# A nanobody against a nonstructural protein

The target surface under this nanobody is a patch of strands, with adjoining helices and a loop, that mixes nonpolar, polar and charged side chains. It belongs to a nonstructural protein, of which the sequence shown may be one domain.

Target sequence: MIHYQFSIYDSKAGAYLPPFILPREEMAIRTFGDCINATDHQFSLHPEDYTLFRLGTWDDETARFTPEANGPHPVGNGVEFIRHQSPDYDHAAETSQDPKLETFSHEPSVLTSATGSNSTE

Starting nanobody: QVQLQESGGGLVQAGGSLRLSCKASGIKLSESLTTWYRQAPGKERELVALITSRGGVFTVDSVKGRFTISRDNVQNTVYLEMNNLKPEDTAVYYCNAYERRKRESYWGQGTQVTVSS

Backbone model:
């Protein structure tokens, strides 16, 4: 089965944060968006500093990673995911009715933690 | 069909300036994530700057303060203003537009920038 590998580029640190793997890009978009809109998350304090990238695919049968042909592919910057005081609108725009989204496992640590990133202004 | 056309490249002396353009047809750049990449001979293609559908911008550290990305929604064109150019900025510059909802990525053919010392 093919999964997708992602990272978040921290423009203040000048580095890509530790990568994470999810079955679909829509899951990465939802989880990153939740971090952008969370209280006290490092991404929510400076959304403009964080950009979600797709790095390539990962095959869970062979452990083979295949990078994007032209290097990391941007998916979106944090400012795009700021909700306009209408959570239903943002949820509908990014929500999939895929059952895997409703049963997904642990969020990657980089999306739930400030470790390795500059969380101070 | 979606088409991206880069222009504005050329030969310039170090310290000089150029303005690259990425004009789109078949896609609205105001609804896309637009990214400038560059590729020097024998090197991998690298991200330079991007502008989001909401106008948020990001620029890599190596060109921060020298390069500015912007968009003209009326002309459906994204620009890269390059100032204080250095020989290491020599590369083919590529425009990419990404429609996130459709997961569709489009590339231009590139424009050469050459900075002589």
């Amino acid at each position: 089965m093919i999964h997708y590998q992602f990272s978040i580029y921290d423009s203040k640190a000048g580095a890509y944060l530790p990568p994470f793997i999810l079955p679909r890009e829509e899951m990465a978009i939802r989880t990153f968006g939740d971090c952008i809109n969370a209280t006290d998350h490092q991404f929510s304090l400076h959304p403009e500093d964080y950009t979600l990238f797709r790095l390539g695919t990962w095959d869970d049968e062979t452990a083979r990673f295949t990078p994007e042909a032209n290097g990391p592919h941007p998916v979106g910057n944090g400012v795009e995911f700021i909700r306009h005081q209408s959570p239903d609108y943002d949820h509908a725009a990014e929500t999939s009715q895929d059952p895997k989204l409703e049963t997904f496992s642990h969020e990657p640590s980089v999306l739930t933690s400030a470790t390795g990133s500059n969380s101070t202004e | 069909q979606v088409q991206l056309q880069e222009s504005g490249g050329g030969l310039v002396q170090a310290g000089g300036s150029l303005r690259l353009s990425c004009k789109a047809s078949g896609i609205k750049l105001s609804e896309s994530l637009t990214t400038w990449y560059r590729q020097a001979p024998g090197k991998e293609r690298e991200l330079v700057a991007l502008i989001t559908s909401r106008g948020g911008v990001f620029t890599v550290d190596s060109v921060k303060g020298r390069f500015t990305i912007s968009r003209d929604n009326v002309q459906n064109t994204v620009y890269l203003e390059m100032n204080n150019l250095k020989p290491e900025d020599t590369a083919v510059y590529y425009c990419n537009a990404y429609e996130r909802r459709k997961r569709e990525s489009y590339w231009g053919q590139g424009t050469q920038v050459t900075v002589s010392s």

Numbering runs sequentially along each chain and follows no antibody scheme. All structures and changes in binding are computed, not measured. Each round makes one or two swaps in the running best, initially the starting nanobody.

## CDR1 and CDR2 against the target's strands

Round 1 combines Thr35Asp in CDR1 with Thr52Leu in CDR2, and the predicted interface is worse than that of the running best. Binder Thr35 rests on target Pro74, and Thr52 on target Asn77 and Glu80. The variant cannot be placed reliably. A charge beside the nonpolar proline may be costly, but the effects of the two swaps cannot be separated.

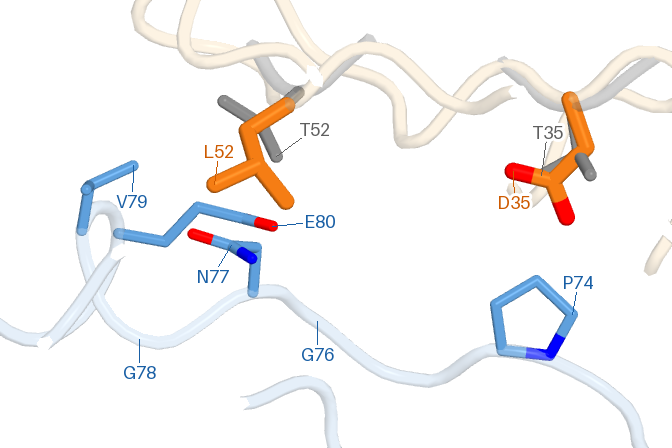
Thr35Asp and Thr52Leu are laid onto the earlier pose near target Pro74, Asn77 and Glu80, with old side chains gray, new ones orange and target residues blue. Here and below, any dashes link polar atoms that lie close in one sampled model; the discussion ignores those that don't recur across predictions.

Round 2 makes Arg54His and Phe58Leu in CDR2, and modelled binding is stronger than in the running best. Binder His54 still lies against target Glu80 but gives up the arginine's hydrogen bonds to target His84 and the Ile82 backbone. Leu58 keeps target Tyr9 and exchanges Ser11 for Phe53, plausibly a better partner for a nonpolar side chain. Either swap could be responsible, and both are carried forward.

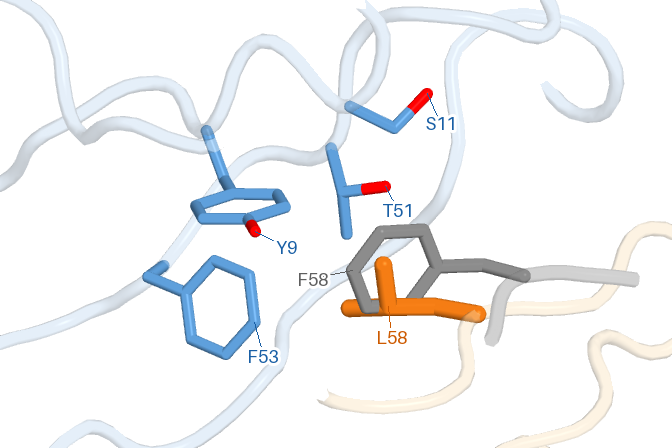
Phe58Leu is shown with target Tyr9, Ser11 and Phe53.

Round 3 tests Leu33Phe in CDR1, and its predicted binding is judged worse. Binder Leu33 sits on target Pro74 and Val75. The phenylalanine keeps Pro74 but leaves Val75 for Thr51, Gly76, Asn77 and Glu80. Meanwhile, binder Leu50 loses target Pro74, and binder Leu47 gains target Tyr9. The ring reaches more of the target, but it may unsettle the neighboring packing.

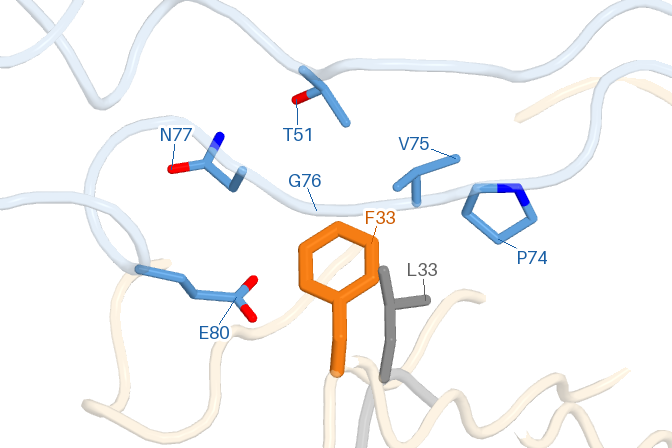
Leu33Phe is shown with target Thr51, Pro74, Val75 and Glu80.

## Contacts around target Tyr9 and Glu25

Round 4 pairs Leu58His in CDR2 with Tyr98Trp in CDR3, making the computed interaction far weaker than in the running best. Binder Leu58 touches target Tyr9 and Phe53, while Tyr98 hydrogen-bonds to target Glu25 and Arg54 and lies against His73 and Val75. No dependable pose emerges. Tryptophan's bulk and missing hydroxyl could matter, as could histidine's polarity.

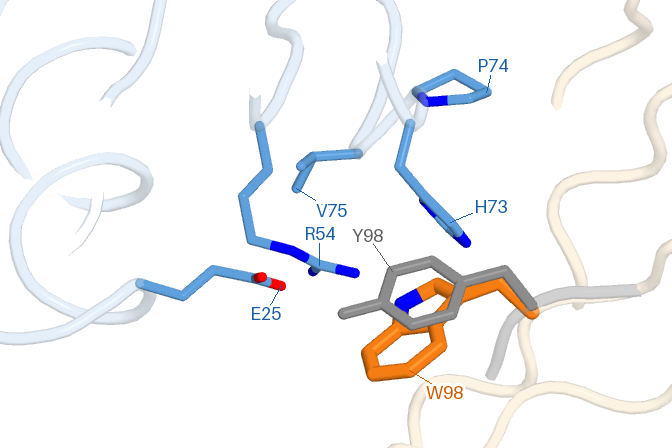
Tyr98Trp is overlaid on the earlier pose beside target Glu25, Arg54 and His73.

Round 5 restores the original CDR2 residue with Leu58Phe, and the interface is expected to be worse. The phenylalanine holds target Tyr9 but loses Phe53, although binder Arg103 gains a hydrogen bond to target Tyr4. This reversal isolates position 58: with binder His54 present, leucine is preferred, perhaps because it fits the aromatic patch more easily.

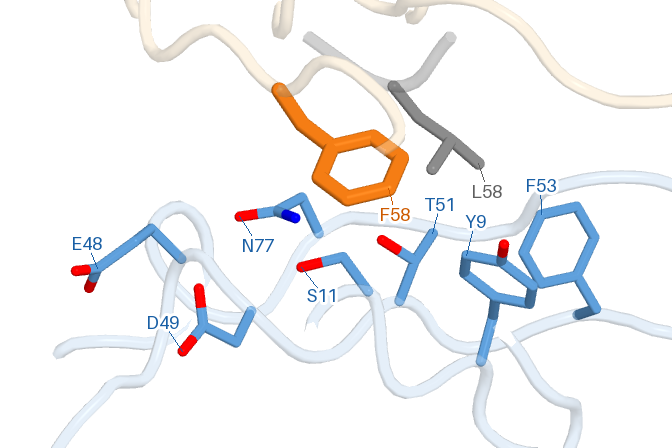
Leu58Phe is shown with target Tyr9 and Phe53.

Round 6 introduces Ser53Thr in CDR2 and Tyr98Leu in CDR3, and predicted binding is weaker than in the running best. Binder Ser53 only grazes target Glu80, whereas Tyr98 makes hydrogen bonds that a leucine side chain cannot. That loss is the likelier cause, but the variant's placement is too uncertain to confirm it.

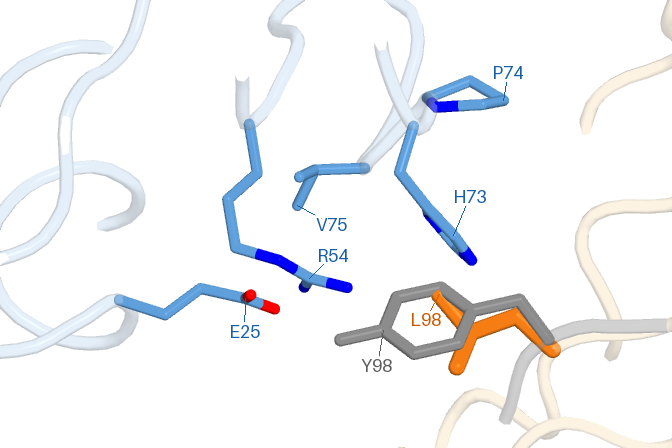
Tyr98Leu is overlaid on the earlier pose near target Glu25, Arg54 and Val75.

## CDR2 beside target Asn77

Round 7 tests Thr52Phe in CDR2, and its computed binding is judged far better. Binder Phe52 retains the threonine's contacts with target Asn77 and Glu80 and adds Thr51 and Gly76. Binder His54 also gains target Asn77 and Val79. Glycine leaves the backbone exposed, so a flat ring may cover surface that threonine cannot reach. The swap joins the running best.

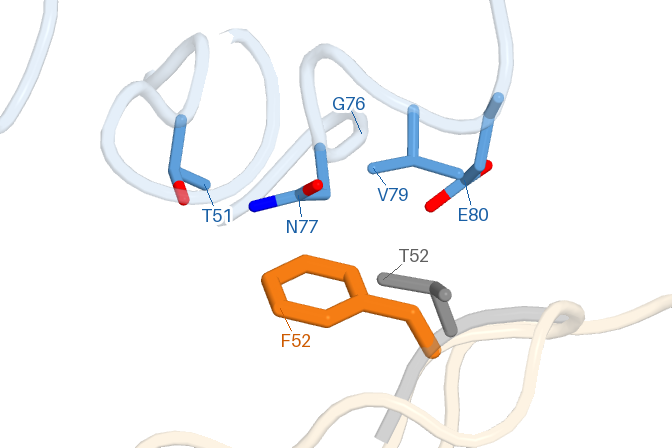
Thr52Phe is shown with target Thr51, Gly76, Asn77 and Glu80.

In round 8, His54Ala in CDR2 makes the modelled interaction weaker. The histidine lies against target Asn77, Val79 and Glu80, while alanine holds no lasting contact. A methyl group is probably too short to reach them.

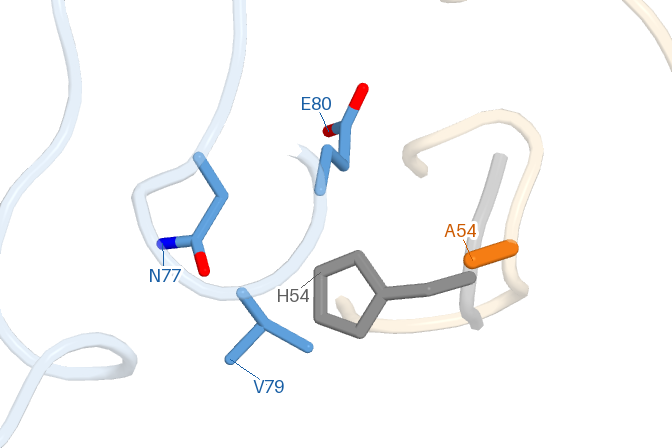
His54Ala is shown with target Asn77, Val79 and Glu80.

## Around target His73 and Pro74

Round 9 makes Tyr98His in CDR3, and the predicted interface is far worse than that of the running best. The variant has no reliable pose, so its contacts are unknown. Histidine is aromatic and polar, but it may be too short to reproduce tyrosine's hydrogen bonds to target Glu25 and Arg54.

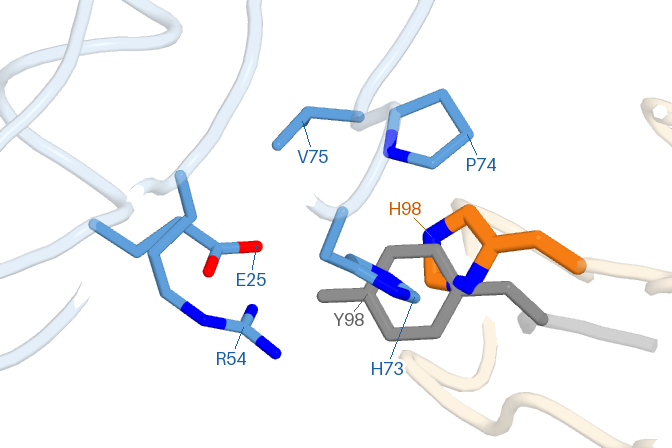
Tyr98His is shown with target Glu25, Arg54 and His73.

Round 10 tries Tyr98Glu at the same position, and computed binding is weaker. Glutamate hydrogen-bonds to target His73 but loses the tyrosine's packing and its bonds to target Glu25 and Arg54. Binder Leu58 regains target Phe53, yet binder Leu33, Phe52 and Arg100 lose target Val75, Glu80 and Ile29, respectively. The tyrosine may therefore help seat the wider interface.

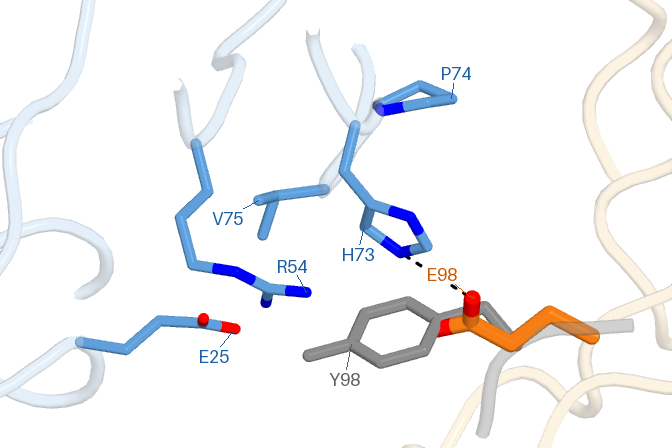
Tyr98Glu is shown with target Glu25, Arg54 and His73.

Round 11 tests Leu50Phe in CDR2, and its modelled binding is judged far worse. The ring keeps the leucine's contact with target Pro74 and adds target Phe53. However, binder Leu47 comes off target Pro74, and binder Phe52 off target Glu80. As in round 3, extra bulk near the proline seems to displace its neighbors.

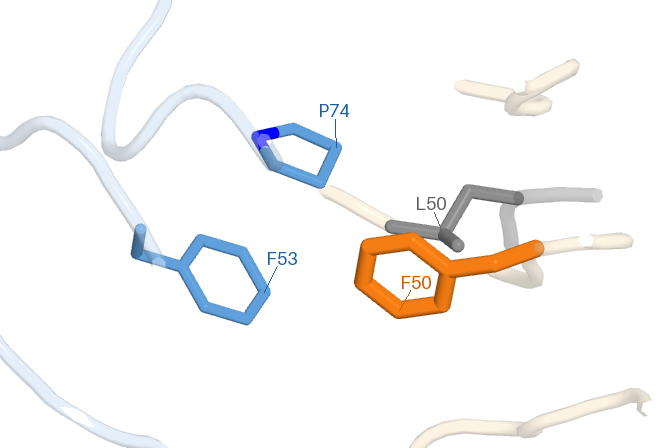
Leu50Phe is shown with target Phe53 and Pro74.

## The surface from target Val75 to Phe81

In round 12, Ser53Thr alone leaves the predicted interaction about as strong as before, and it is not kept. In the running best, this CDR2 serine now hydrogen-bonds to target Glu80, which threonine only brushes. The bond apparently adds little, which also points toward Tyr98Leu as the liability in round 6.

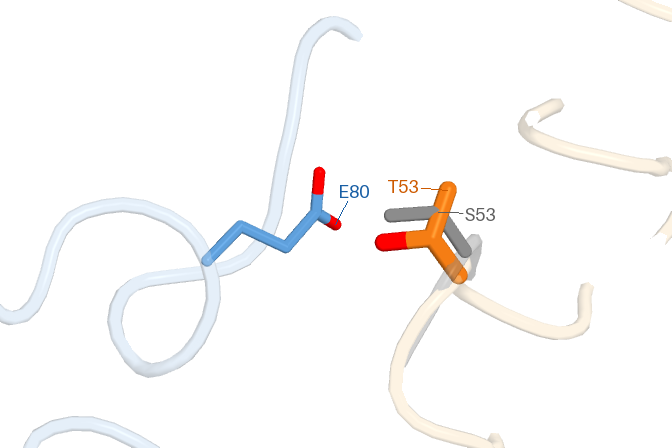
Ser53Thr is shown with target Glu80.

Round 13 makes Arg100Gly in CDR3, and the interface is expected to be far worse. Binder Arg100 lies against target Ile29, Val75 and Phe81, hydrogen-bonds to the Val75 backbone and forms a salt bridge with Glu80. Glycine keeps none of this. Arginine seems suited to the site because it offers both a long stem for packing and a charged tip.

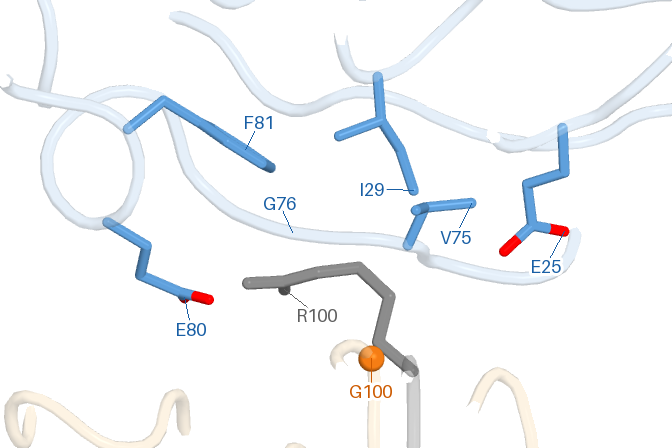
Arg100Gly is shown with target Ile29, Val75, Glu80 and Phe81.

Round 14 combines Leu33Phe in CDR1 with Phe52Tyr in CDR2, and modelled binding is far weaker than in the running best. Phe33 keeps target Pro74 and Val75 and adds Gly76. Tyr52 gains a hydrogen bond to target Thr51 but loses Gly76 and Glu80, while binder Tyr37 gains one to the target Pro72 backbone. The two new rings may compete for space, though neither can be blamed alone.

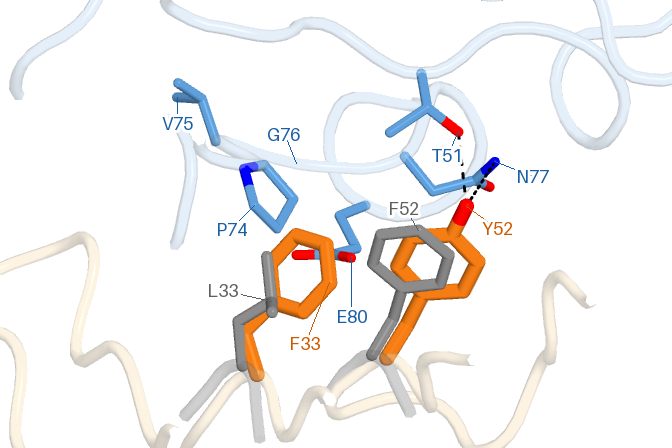
Leu33Phe and Phe52Tyr are shown with target Thr51, Pro74, Gly76 and Glu80.

Round 15 tests His54Asn in CDR2, and its predicted binding is judged far worse. Histidine's packing against target Asn77, Val79 and Glu80 dwindles to a faint touch on Val79. Together with the alanine result, this suggests that polarity cannot replace the ring. The contacts do not explain why asparagine costs more than alanine.

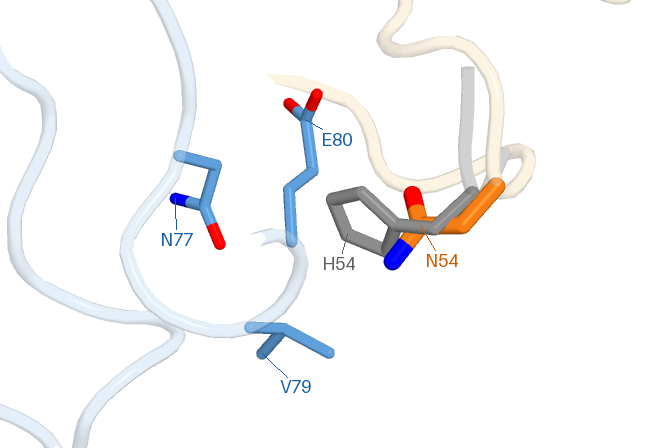
His54Asn is shown with target Asn77, Val79 and Glu80.

## Along CDR3

In round 16, Tyr98Val and Arg100Ser together make the computed interaction far weaker. The variant cannot be positioned with confidence. Valine lacks the hydroxyl for bonding to target Glu25 and Arg54, and serine cannot form the salt bridge to target Glu80, so both swaps plausibly contribute.

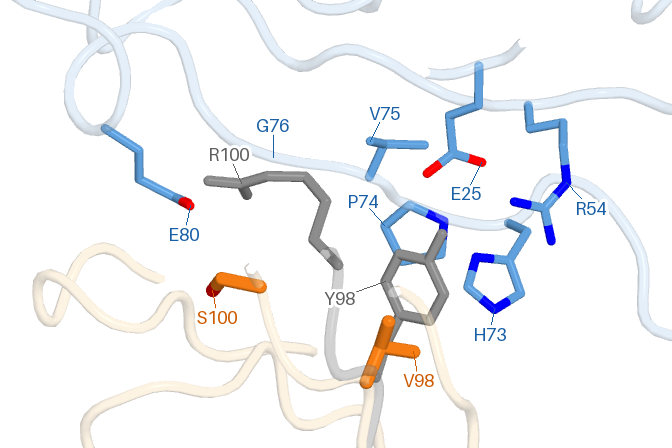
Tyr98Val and Arg100Ser are overlaid on the earlier pose near target Glu25, Arg54, Val75 and Glu80.

Round 17 makes Ser105Asp, and the predicted interface is better than that of the running best. Aspartate preserves the serine's hydrogen bond to target His73 and also settles against that residue. A carboxylate may be the better hydrogen-bond acceptor, and nearby target Arg54 could favor its charge, although no salt bridge appears. The swap is carried forward.

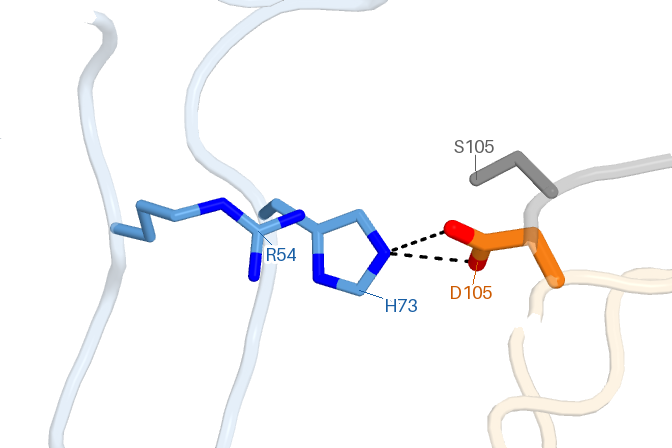
Ser105Asp is shown with target Arg54 and His73.

Round 18 pairs Thr34Val in CDR1 with Arg103Gly in CDR3, and modelled binding is about as strong as in the running best, which stays unchanged. Binder position 34 has no stable target contact before or after. Glycine removes Arg103's packing against target Glu25 and its salt bridge with Glu26, and binder Tyr98 loses its hydrogen bond to target Arg54. These contacts may be worth little, or Thr34Val may offset their loss.

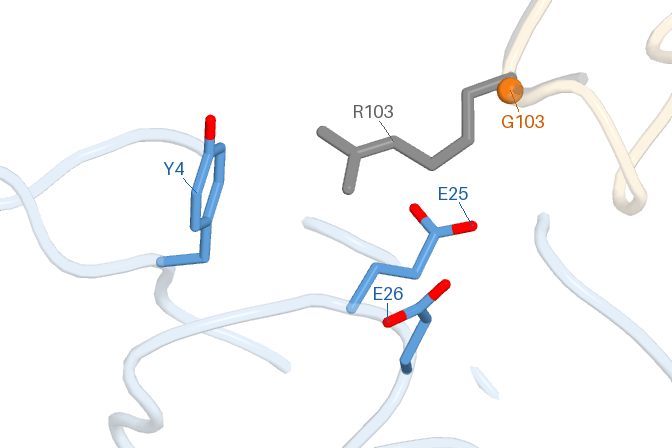
Arg103Gly is shown with target Tyr4, Glu25 and Glu26.

## The whole interface

The overall best design carries Thr52Phe, Arg54His, Phe58Leu and Ser105Asp. It is predicted to bind far better than the starting nanobody, and its interface is modelled with confidence.

Final nanobody: QVQLQESGGGLVQAGGSLRLSCKASGIKLSESLTTWYRQAPGKERELVALIFSHGGVLTVDSVKGRFTISRDNVQNTVYLEMNNLKPEDTAVYYCNAYERRKREDYWGQGTQVTVSS

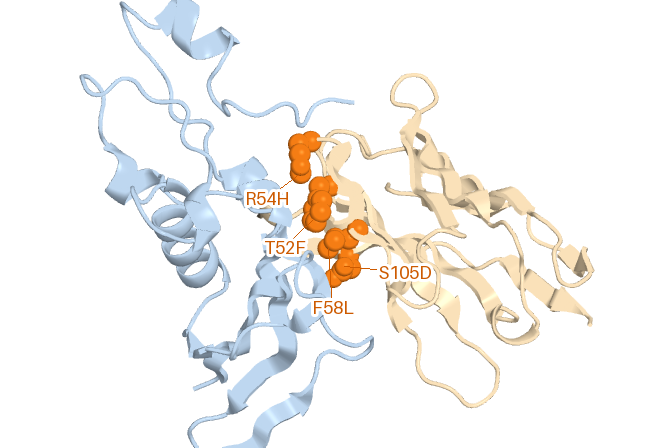
The final complex is shown with the target pale blue, the binder pale orange and the side chains that differ from the start as orange spheres.

The predictions favor a binder anchored through CDR2 and CDR3. In CDR2, they prefer phenylalanine at 52 over target Thr51 and Gly76, histidine at 54 against target Asn77, Val79 and Glu80, and leucine at 58 beside target Tyr9. In CDR3, they prefer tyrosine at 98 to reach target Glu25 and Arg54, arginine at 100 to combine packing with a salt bridge to target Glu80, and aspartate at 105 facing target His73.

Threonine at binder position 53 appears tolerated, as does glycine at 103 when paired with valine at 34. The predictions disfavor shrinking His54, replacing Tyr98 or stripping away Arg100's side chain. They also favor keeping leucines at 33 and 50 around target Pro74, where phenylalanine reaches new target residues but weakens predicted binding.